# Fitting a nanobody to the strands of RepA

The chemical problem at this site was to cover greasy side chains while accommodating the charges between them. The target, replication protein RepA from a Candidatus Aenigmatarchaeota archaeon, presented strands that mixed leucine, isoleucine and valine with lysine and acidic residues. Covering hydrocarbon is generally favorable, but taking water away from a charge is costly unless a partner replaces it. All structures and binding effects here were computed, and none was measured.

Target sequence: MLYYKLKKISEIDLSKDKKISIIGRVLDVNDGFFILSDGKNKVEILSEKNVKAGQIVRVFCSIEENKIKADIIQNLDGLDLNLYKEVEELYSKIGD

Starting nanobody (VHH): QVQLVESGGGLVQAGGSLRLSCAASGFTLSDYNAHWYRQAPGKEREWVAAIRDDGGTTHYADSVKGRFTISRDNAKNTVYLQMNSLKPEDTAVYYCNVDKRSKSPFIDDYWGQGTQVTVSS

Co-folded model of the target and the binder:
């Protein structure tokens, strides 16, 4: 499986990044895209997959032509988000 | 120069109605998607409703669907939130927020200062 590095929206580099993941809340759902917020920043994610406004998700994205497209959307509703992020950070350090 | 000013908040009994306004100055609101957010004491700010810059597409959080209506009047450079069947759990500071799509997927937005809504039981 491809590794989708977890990034904050502020850390995304459209020219260098190819596969990333973002944790956030779905704010605004439209035909063919939705807006994702990580609390400080918002980003447009192209997607034909169903999401609902208010969901907490991890979105695994491909970056092409200055667009961010959802490949996989993982619903994180009901998860302890702080613990999930701590576990993810530990795995990221091990992979270093 | 860019400013959003919310108004229309206040104290209302459960079951009542309020209409919030968000007046924009320093820019043309019709170019922007508009949102309402709210923040209750001790809770994180939550998204409530959105209206797209096309004026016809709206979305609502599940907790307010069927009770709240977002609308816009571009001639008055104003966005509205009609809140009906208010519940004590709707008590919060309500914020207006606008953003504009661009070629970049990154979204710049602007916030108002908020207006208090208090729903008594």
């Amino acid at each position: 499986m491809l590794y989708y590095k977890l990034k904050k929206i502020s850390e995304i580099d459209l020219s260098k990044d190819k596969k990333i993941s973002i944790i956030g809340r779905v704010l605004d759902v439209n035909d063919g895209f939705f807006i994702l917020s990580d609390g400080k920043n918002k980003v447009e994610i192209l997607s034909e997959k169903n999401v609902k406004a208010g969901q907490i998700v991890r979105v695994f994205c491909s970056i092409e032509e200055n667009k961010i497209k959802a490949d996989i959307i993982q619903n994180l509703d009901g998860l302890d988000l702080n613990l999930y992020k701590e576990v993810e950070e530990l795995y990221s350090k091990i992979g270093d | 120069q860019v400013q959003l000013v919310e108004s229309g908040g206040g104290l209302v009994q459960a079951g009542g109605s309020l209409r919030l306004s968000c007046a924009a100055s320093g820019f043309t609101l019709s170019d922007y998607n508009a949102h309402w957010y709210r923040q209750a004491p001790g809770k994180e700010r939550e998204w409530v409703a959105a209206i797209r810059d096309d004026g016809g597409t709206t979305h609502y959080a599940d907790s307010v669907k069927g009770r709240f209506t977002i609308s816009r009047d571009n001639a008055k450079n104003t966005v509205y939130l009609q809140m009906n069947s208010l519940k004590p759990e709707d008590t919060a500071v309500y914020y207006c927020n606008v953003d504009k799509r661009s070629k970049s997927p990154f979204i710049d937005d602007y916030w108002g200062q908020g207006t208090q809504v208090t729903v008594s039981s």

Numbering ran sequentially along each chain, with no antibody scheme. Every edit was on the binder, and residues of the other chain are labelled target or RepA.

## CDR3 along the target strand

The first mutant carried Asp99Lys, at a CDR3 aspartate that formed a salt bridge with target Lys42. It came out far behind the starting design in the prediction. The nanobody could not be placed reliably, probably because an attraction had become a repulsion between lysines.

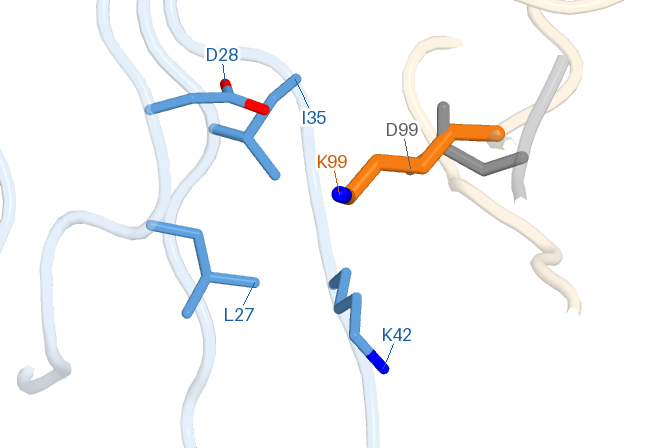
Asp99Lys, with the old side chain in gray, the new one in orange, and target Leu27, Asp28, Ile35 and Lys42 in blue. Dashes in these pictures mark polar contacts in a single prediction; the discussion ignores those that don't recur across predictions.

Arg101Ser, Pro105Lys and Phe106Ile came together. Arg101 had rested against target Phe33 and paired with target Glu44. Pro105 had touched target Leu14 and Ile68 and shared a backbone hydrogen bond with Glu44, while Phe106 had sat among target Ile9, Ile12, Leu14 and Val43. The combination was predicted to be severely damaging. No credible binding arrangement emerged, and the lost charge pair and disturbed hydrophobic packing were both plausible causes.

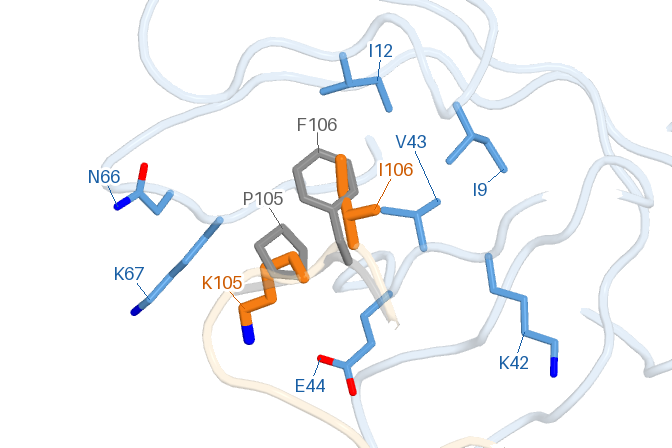
Phe106Ile and Pro105Lys, with target residues including Ile9, Ile12, Val43 and Glu44.

## The rim in CDR2 and CDR1

Asp54Ser changed a CDR2 residue that had no persistent contact with RepA. The mutant scored above the starting design and became the best design so far, so Ser54 was carried forward. The serine also stayed clear of the target. Elsewhere, Pro105 picked up target Asn66 and Asp109 eased away from target Lys42, but these shifts did not clearly explain the gain.

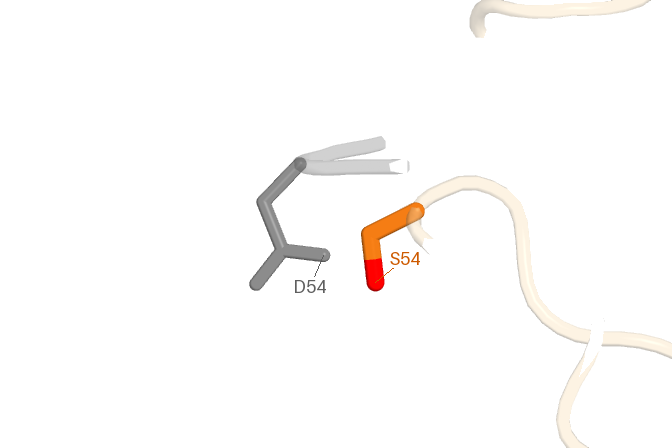
Asp54Ser, with no target residue near enough to draw.

In CDR1, Asn33Pro replaced a residue that only brushed target Asp28. This edit was predicted to be deleterious relative to the Ser54 design. Pro33 made no lasting contact, Arg101 lost target Phe33 and Glu44, and Pro105 lost target Asn66. Proline restricts the backbone and lacks an amide hydrogen, so it may have disturbed the support beneath CDR3.

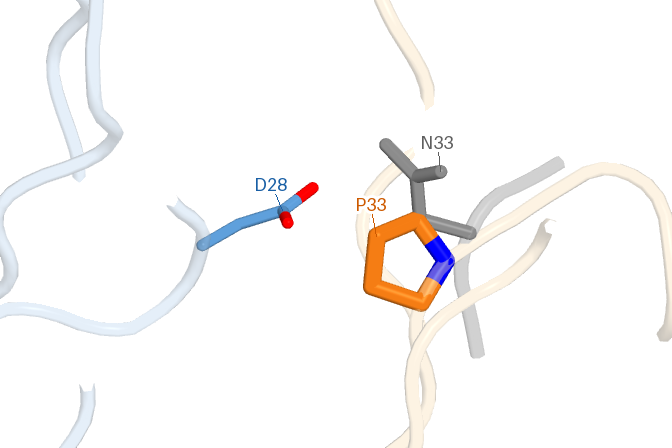
Asn33Pro beside target Asp28.

## Around target Lys42 and the hydrophobic patch

Asp109Glu lengthened a CDR3 acid that by then only grazed target Lys42. It scored below the best design so far. Glu109 nevertheless lay against that lysine and formed a salt bridge with it, and Asp99 gained packing there too. The contacts did not explain the loss, though holding a longer, more flexible side chain in place may have carried a cost.

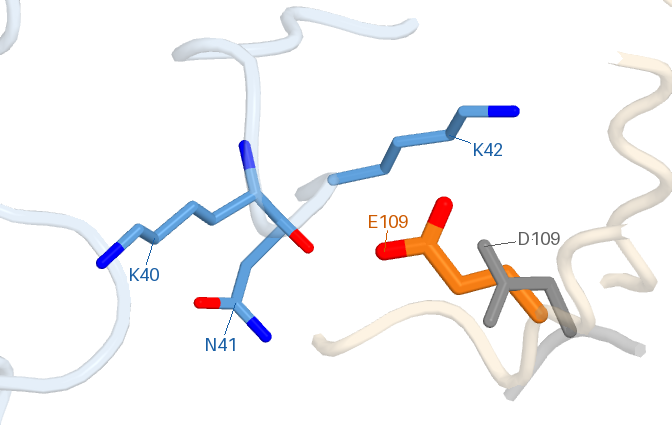
Asp109Glu with target Lys40, Asn41 and Lys42.

The next mutant combined Asp99Glu, Arg101Ile and Asp109Trp. Asp99 had paired with target Lys42, Asp109 had skimmed it, and Arg101 had engaged target Phe33 and Glu44. The prediction put this mutant far behind, with no dependable placement on RepA. Isoleucine could not replace the arginine's salt bridge, but the longer acid or the bulky tryptophan could equally have contributed.

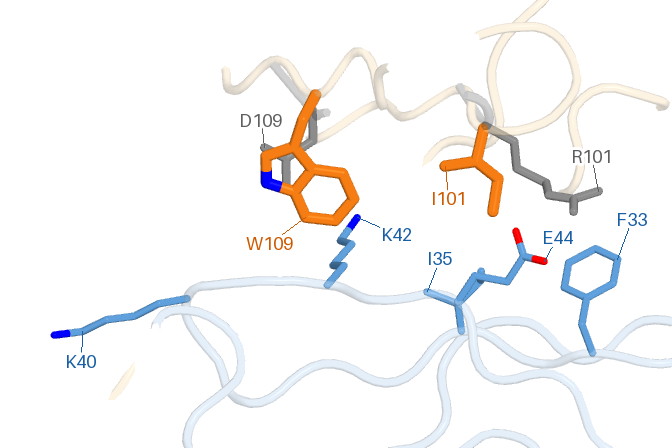
Arg101Ile and Asp109Trp overlaid on the earlier pose, with target Phe33, Ile35, Lys40, Lys42 and Glu44.

Asn97Asp, Asp99Glu and Ile107Glu all altered partners of target Lys42. Asn97 had hydrogen-bonded to it, Asp99 had paired with its charge, and Ile107 had bonded backbone to backbone with it while leaning on it and target Val43. Together the edits were predicted to be strongly deleterious. No trustworthy complex resulted. Crowded acids may have repelled one another, and glutamate was probably a poor substitute for hydrocarbon at position 107.

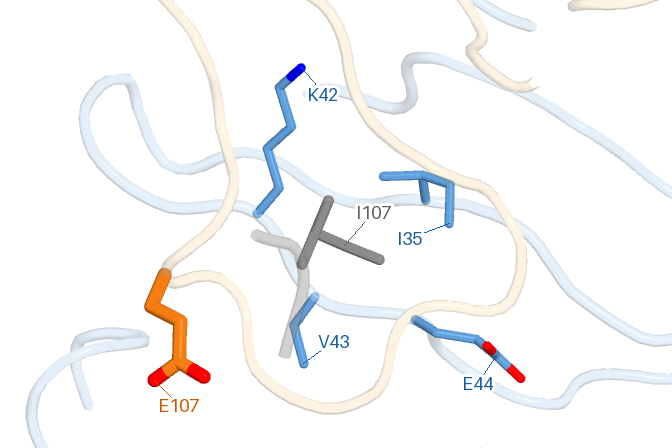
Ile107Glu overlaid on the earlier pose, with target Ile35, Lys42, Val43 and Glu44.

Asn97Tyr, on its own, exchanged the small amide bonded to target Lys42 for an aromatic ring. It scored far below the best design so far. Tyr97 found no stable partner and the nanobody shifted. Pro105 gained packing against target Val43 and Glu44, but framework Trp47 left target Leu27, and Arg52 in CDR2 lost its bonds to target Asp28 and Asn30. The ring was probably too large for the original arrangement.

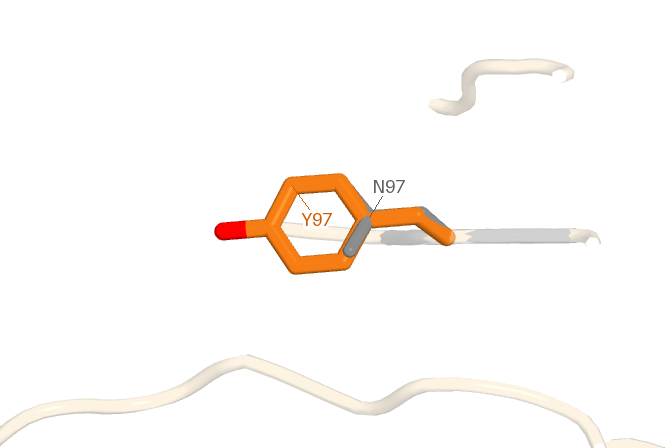
Asn97Tyr, with the old binder overlaid on the new pose and no target residue near enough to draw.

Another mutant joined Asn97Arg, Pro105Leu and Phe106Met. Asn97 had bonded to target Lys42, Pro105 had met target Leu14, Glu44, Asn66 and Ile68, and Phe106 had covered the patch around target Ile9 and Val43. This set came out far behind in the prediction, and its position on RepA was uncertain. A positive charge near the lysine, or flexible chains in place of rigid rings, could have been responsible.

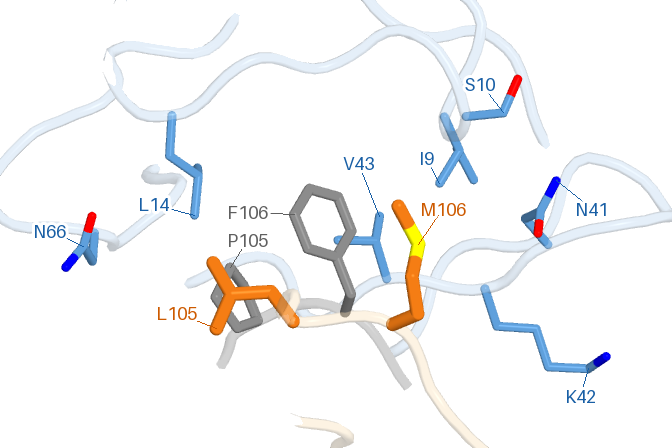
Pro105Leu and Phe106Met, with target residues including Ile9, Leu14, Val43 and Asn66.

Asp99Arg, Arg101Asn and Phe106Tyr changed the salt-bridge partners of target Lys42 and Glu44, along with the ring on the hydrophobic patch. They were predicted to be highly damaging, and no reliable contacts could be assigned. The charge reversal at 99 echoed Asp99Lys and might have sufficed, so the effect of tyrosine's hydroxyl remained unknown.

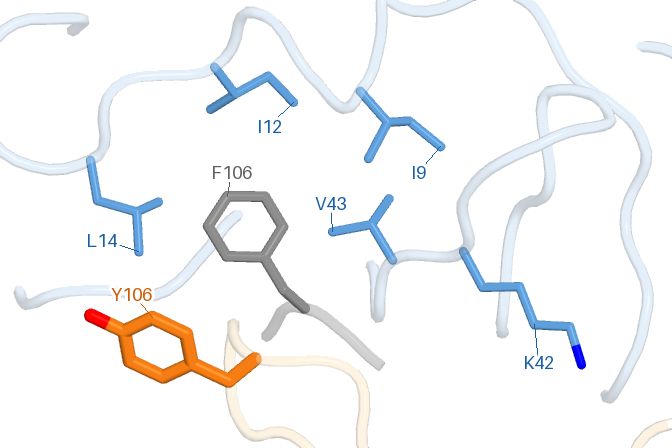
Phe106Tyr overlaid on the earlier pose, with target Ile9, Ile12, Leu14, Lys42 and Val43.

Asp109Asn removed the charge from the residue grazing target Lys42 while roughly preserving its shape. The mutant came out behind in the prediction. Both Asn109 and Asp99 gained packing against the lysine, so contacts alone gave no explanation. The negative charge may have mattered even without a steady salt bridge.

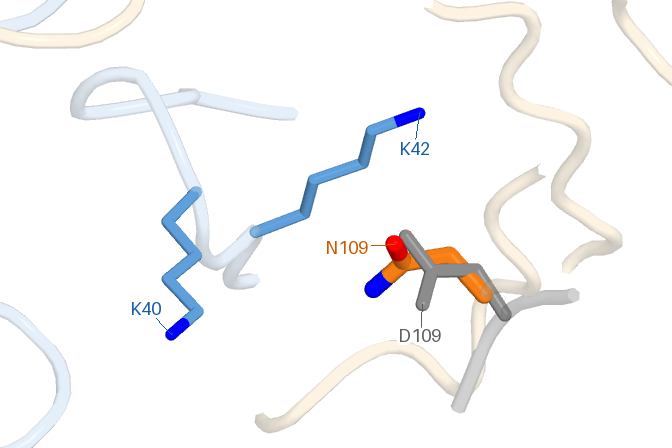
Asp109Asn with target Lys40 and Lys42.

## The CDR2 and CDR3 sides of the interface

Asp53Tyr and Thr57Ile changed CDR2 residues with no steady hold on RepA. They arrived with Ile107Leu, at the CDR3 residue lying along target Lys42 and Val43. The trio was predicted to be advantageous, and all three edits joined Ser54 in the best design so far.

Tyr53 stayed off the target, and Ile57 just reached target Asp28. Leu107 kept the backbone bond and existing packing while adding target Ile35. Binder His59 settled against target Asp28 and Asp99 against target Lys42, while Pro105 left target Asn66. Leucine branches farther from the backbone than isoleucine, which may have improved the fit, although this mutant alone could not apportion credit.

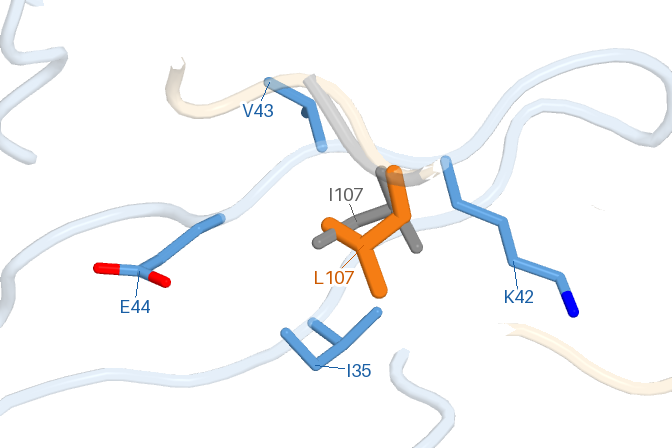
Ile107Leu with target Ile35, Lys42, Val43 and Glu44.

Arg52Val, Asp99Gly and Pro105Tyr followed. Arg52 had formed a salt bridge with target Asp28 and hydrogen bonds with target Asn30 and the Val29 backbone. Asp99 had held target Lys42, and Pro105 had met target Leu14, Ile68 and the Glu44 backbone. The mutant scored far below the best design so far and lacked a convincing docked position. Valine and glycine could not reproduce those polar bonds, and tyrosine may also have changed the loop's shape.

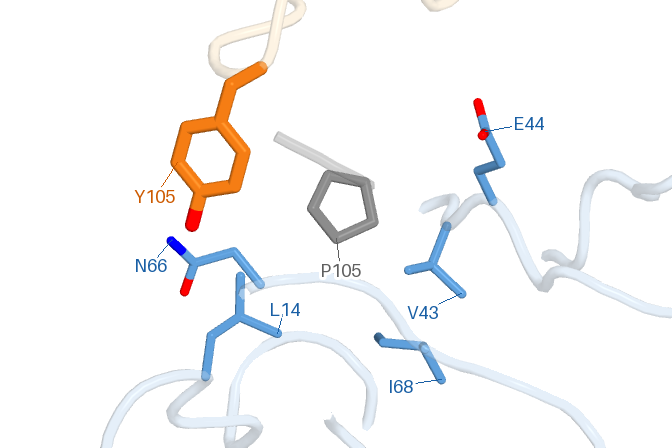
Pro105Tyr overlaid on the earlier pose, with target Leu14, Val43, Glu44, Asn66 and Ile68.

Ser102Thr added a methyl group to a CDR3 residue without a regular target partner. It was predicted to be neutral and was not kept. Thr102 likewise made no lasting contact, though Pro105 regained target Asn66. A conservative change away from the contact surface presumably had little to disturb.

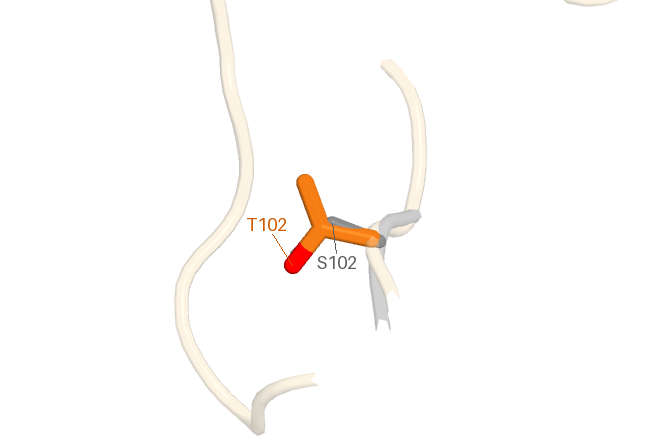
Ser102Thr, with no target residue within drawing distance.

Ile57Arg put a long, positive side chain where isoleucine had lightly touched target Asp28. In the prediction it came out behind. Arg57 hydrogen-bonded to the backbone of target Val29 but formed no salt bridge. Binder Arg52 already used that part of the target, so repulsion between the arginines may have outweighed the new bond.

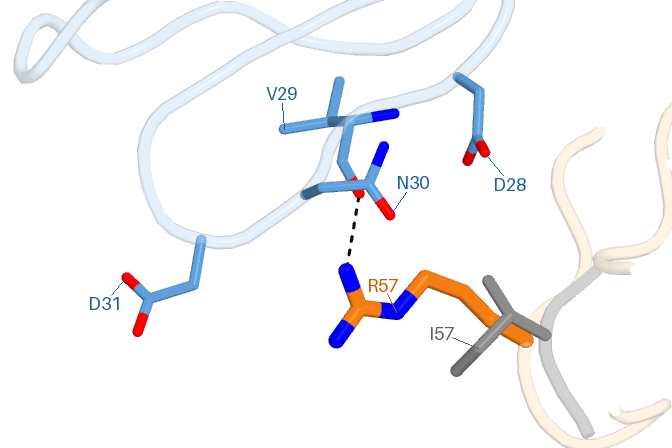
Ile57Arg with target Asp28, Val29, Asn30 and Asp31.

Pro105Leu, Phe106Leu and Leu107Trp reshaped the stretch that covered target Ile9, Ile12, Leu14, Ile35, Val43 and Ile68 and paired with the backbone of target Lys42 and Glu44. The edits were predicted to be severely deleterious, leaving no well-defined complex. All the replacements were hydrophobic, which suggested that shape mattered here as well as greasiness.

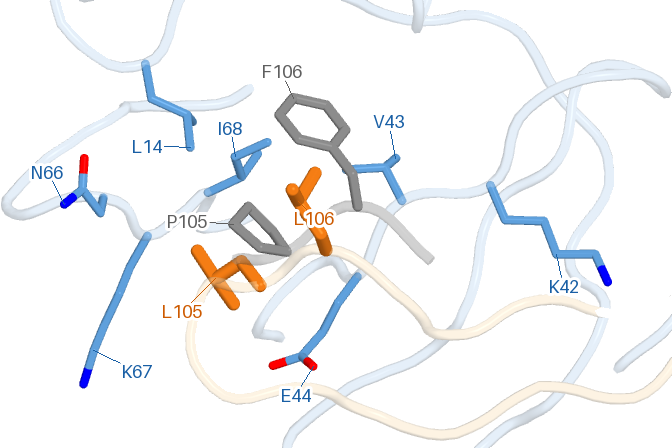
Pro105Leu and Phe106Leu, with target residues including Leu14, Val43, Glu44 and Ile68.

## Between target Leu27 and Lys42

His35Phe, Arg52Thr and Asp99Ser spanned the three CDRs. Binder His35 had rested on target Leu27 and hydrogen-bonded to target Lys42, Arg52 had gripped target Asp28 through Asn30, and Asp99 had paired with the lysine. This mutant scored far below the best design so far.

Phe35 touched target Leu27 and Lys42 without a hydrogen bond, while Thr52 and Ser99 scarcely reached the old partners. His59 lost its hydrogen bond to target Asp28, and Leu107 lost both its backbone bond and its contact with target Val43. Stripping out the polar network apparently loosened the neighboring strand pairing too.

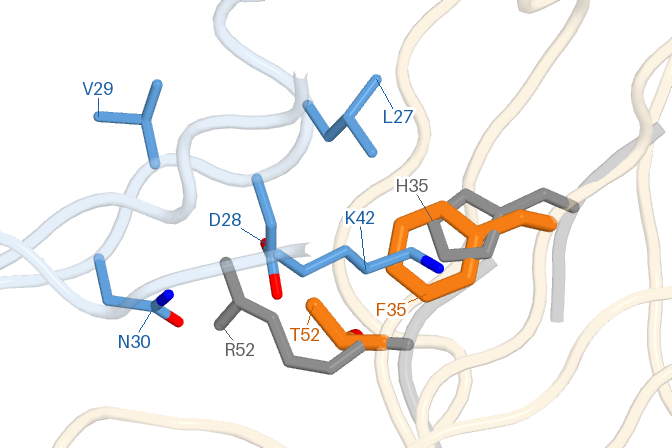
His35Phe and Arg52Thr with target Leu27, Asp28, Val29, Asn30 and Lys42.

Leu107Ile restored the original residue where leucine had touched target Ile35, Lys42 and Val43. The reversal was predicted to be damaging. Isoleucine kept the backbone bond and the other packing but no longer reached target Ile35. This isolated a benefit of leucine in this background. Steadier contact with target Ile35 was a plausible reason, since isoleucine had made it in the starting design but not in the Ser54 design.

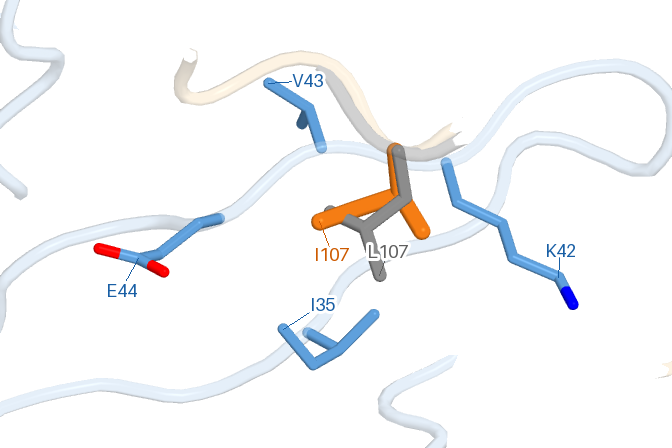
Leu107Ile with target Ile35, Lys42, Val43 and Glu44.

Asp109Ser shortened and neutralized a residue in only glancing contact with target Lys40 and Lys42. It came out far behind in the prediction. Ser109 had no steady contact, though losing such light touches hardly explained so large a drop. Taken with the glutamate and asparagine mutants, it suggested that both charge and length mattered near these lysines.

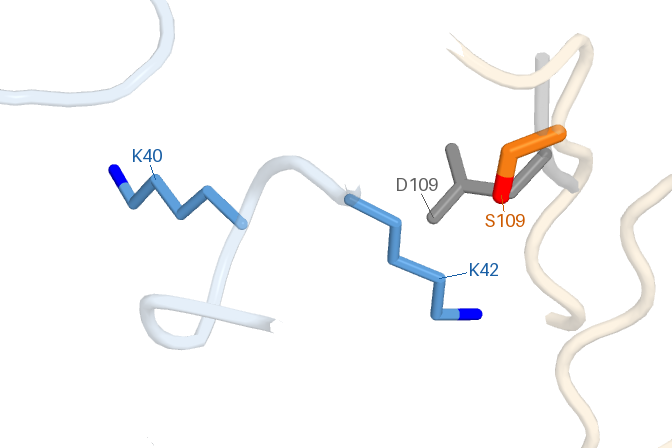
Asp109Ser with target Lys40 and Lys42.

## The whole interface

The best design overall carried Asp53Tyr, Asp54Ser, Thr57Ile and Ile107Leu. It came out far ahead of the start in the prediction, with moderate confidence in its modelled interface.

Final sequence: QVQLVESGGGLVQAGGSLRLSCAASGFTLSDYNAHWYRQAPGKEREWVAAIRYSGGITHYADSVKGRFTISRDNAKNTVYLQMNSLKPEDTAVYYCNVDKRSKSPFLDDYWGQGTQVTVSS

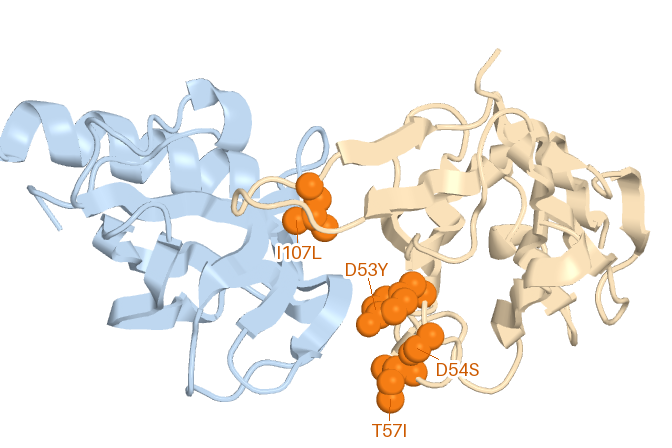
The final complex, with RepA in pale blue, the nanobody in pale orange and the side chains that differ from the start as orange spheres.

The predictions favored a CDR3 that paired backbone to backbone with target Lys42 and Glu44 and covered the adjacent hydrocarbon with a rigid Pro105, an aromatic Phe106 and an aliphatic Leu107. Around target Lys42 they favored hydrogen bonding from His35 and a compact Asn97, an acid at 99, and specifically aspartate at 109. On the flanks, Arg52 and Arg101 answered target Asp28 and Glu44, supported by His59 at target Asp28 and framework Trp47 over target Leu27. The case for binder positions 35, 52, 101, 105 and 106 rested on contacts and combined edits, and 47 and 59 were never varied.

The predictions disfavored positive charge at 99 or 57, a large ring at 97, proline at 33, and wholesale reshaping of 105 through 107. Extra contacts did not reliably help, and the favored designs kept the polar network around target Lys42 while making modest changes to the rim and the hydrophobic fit.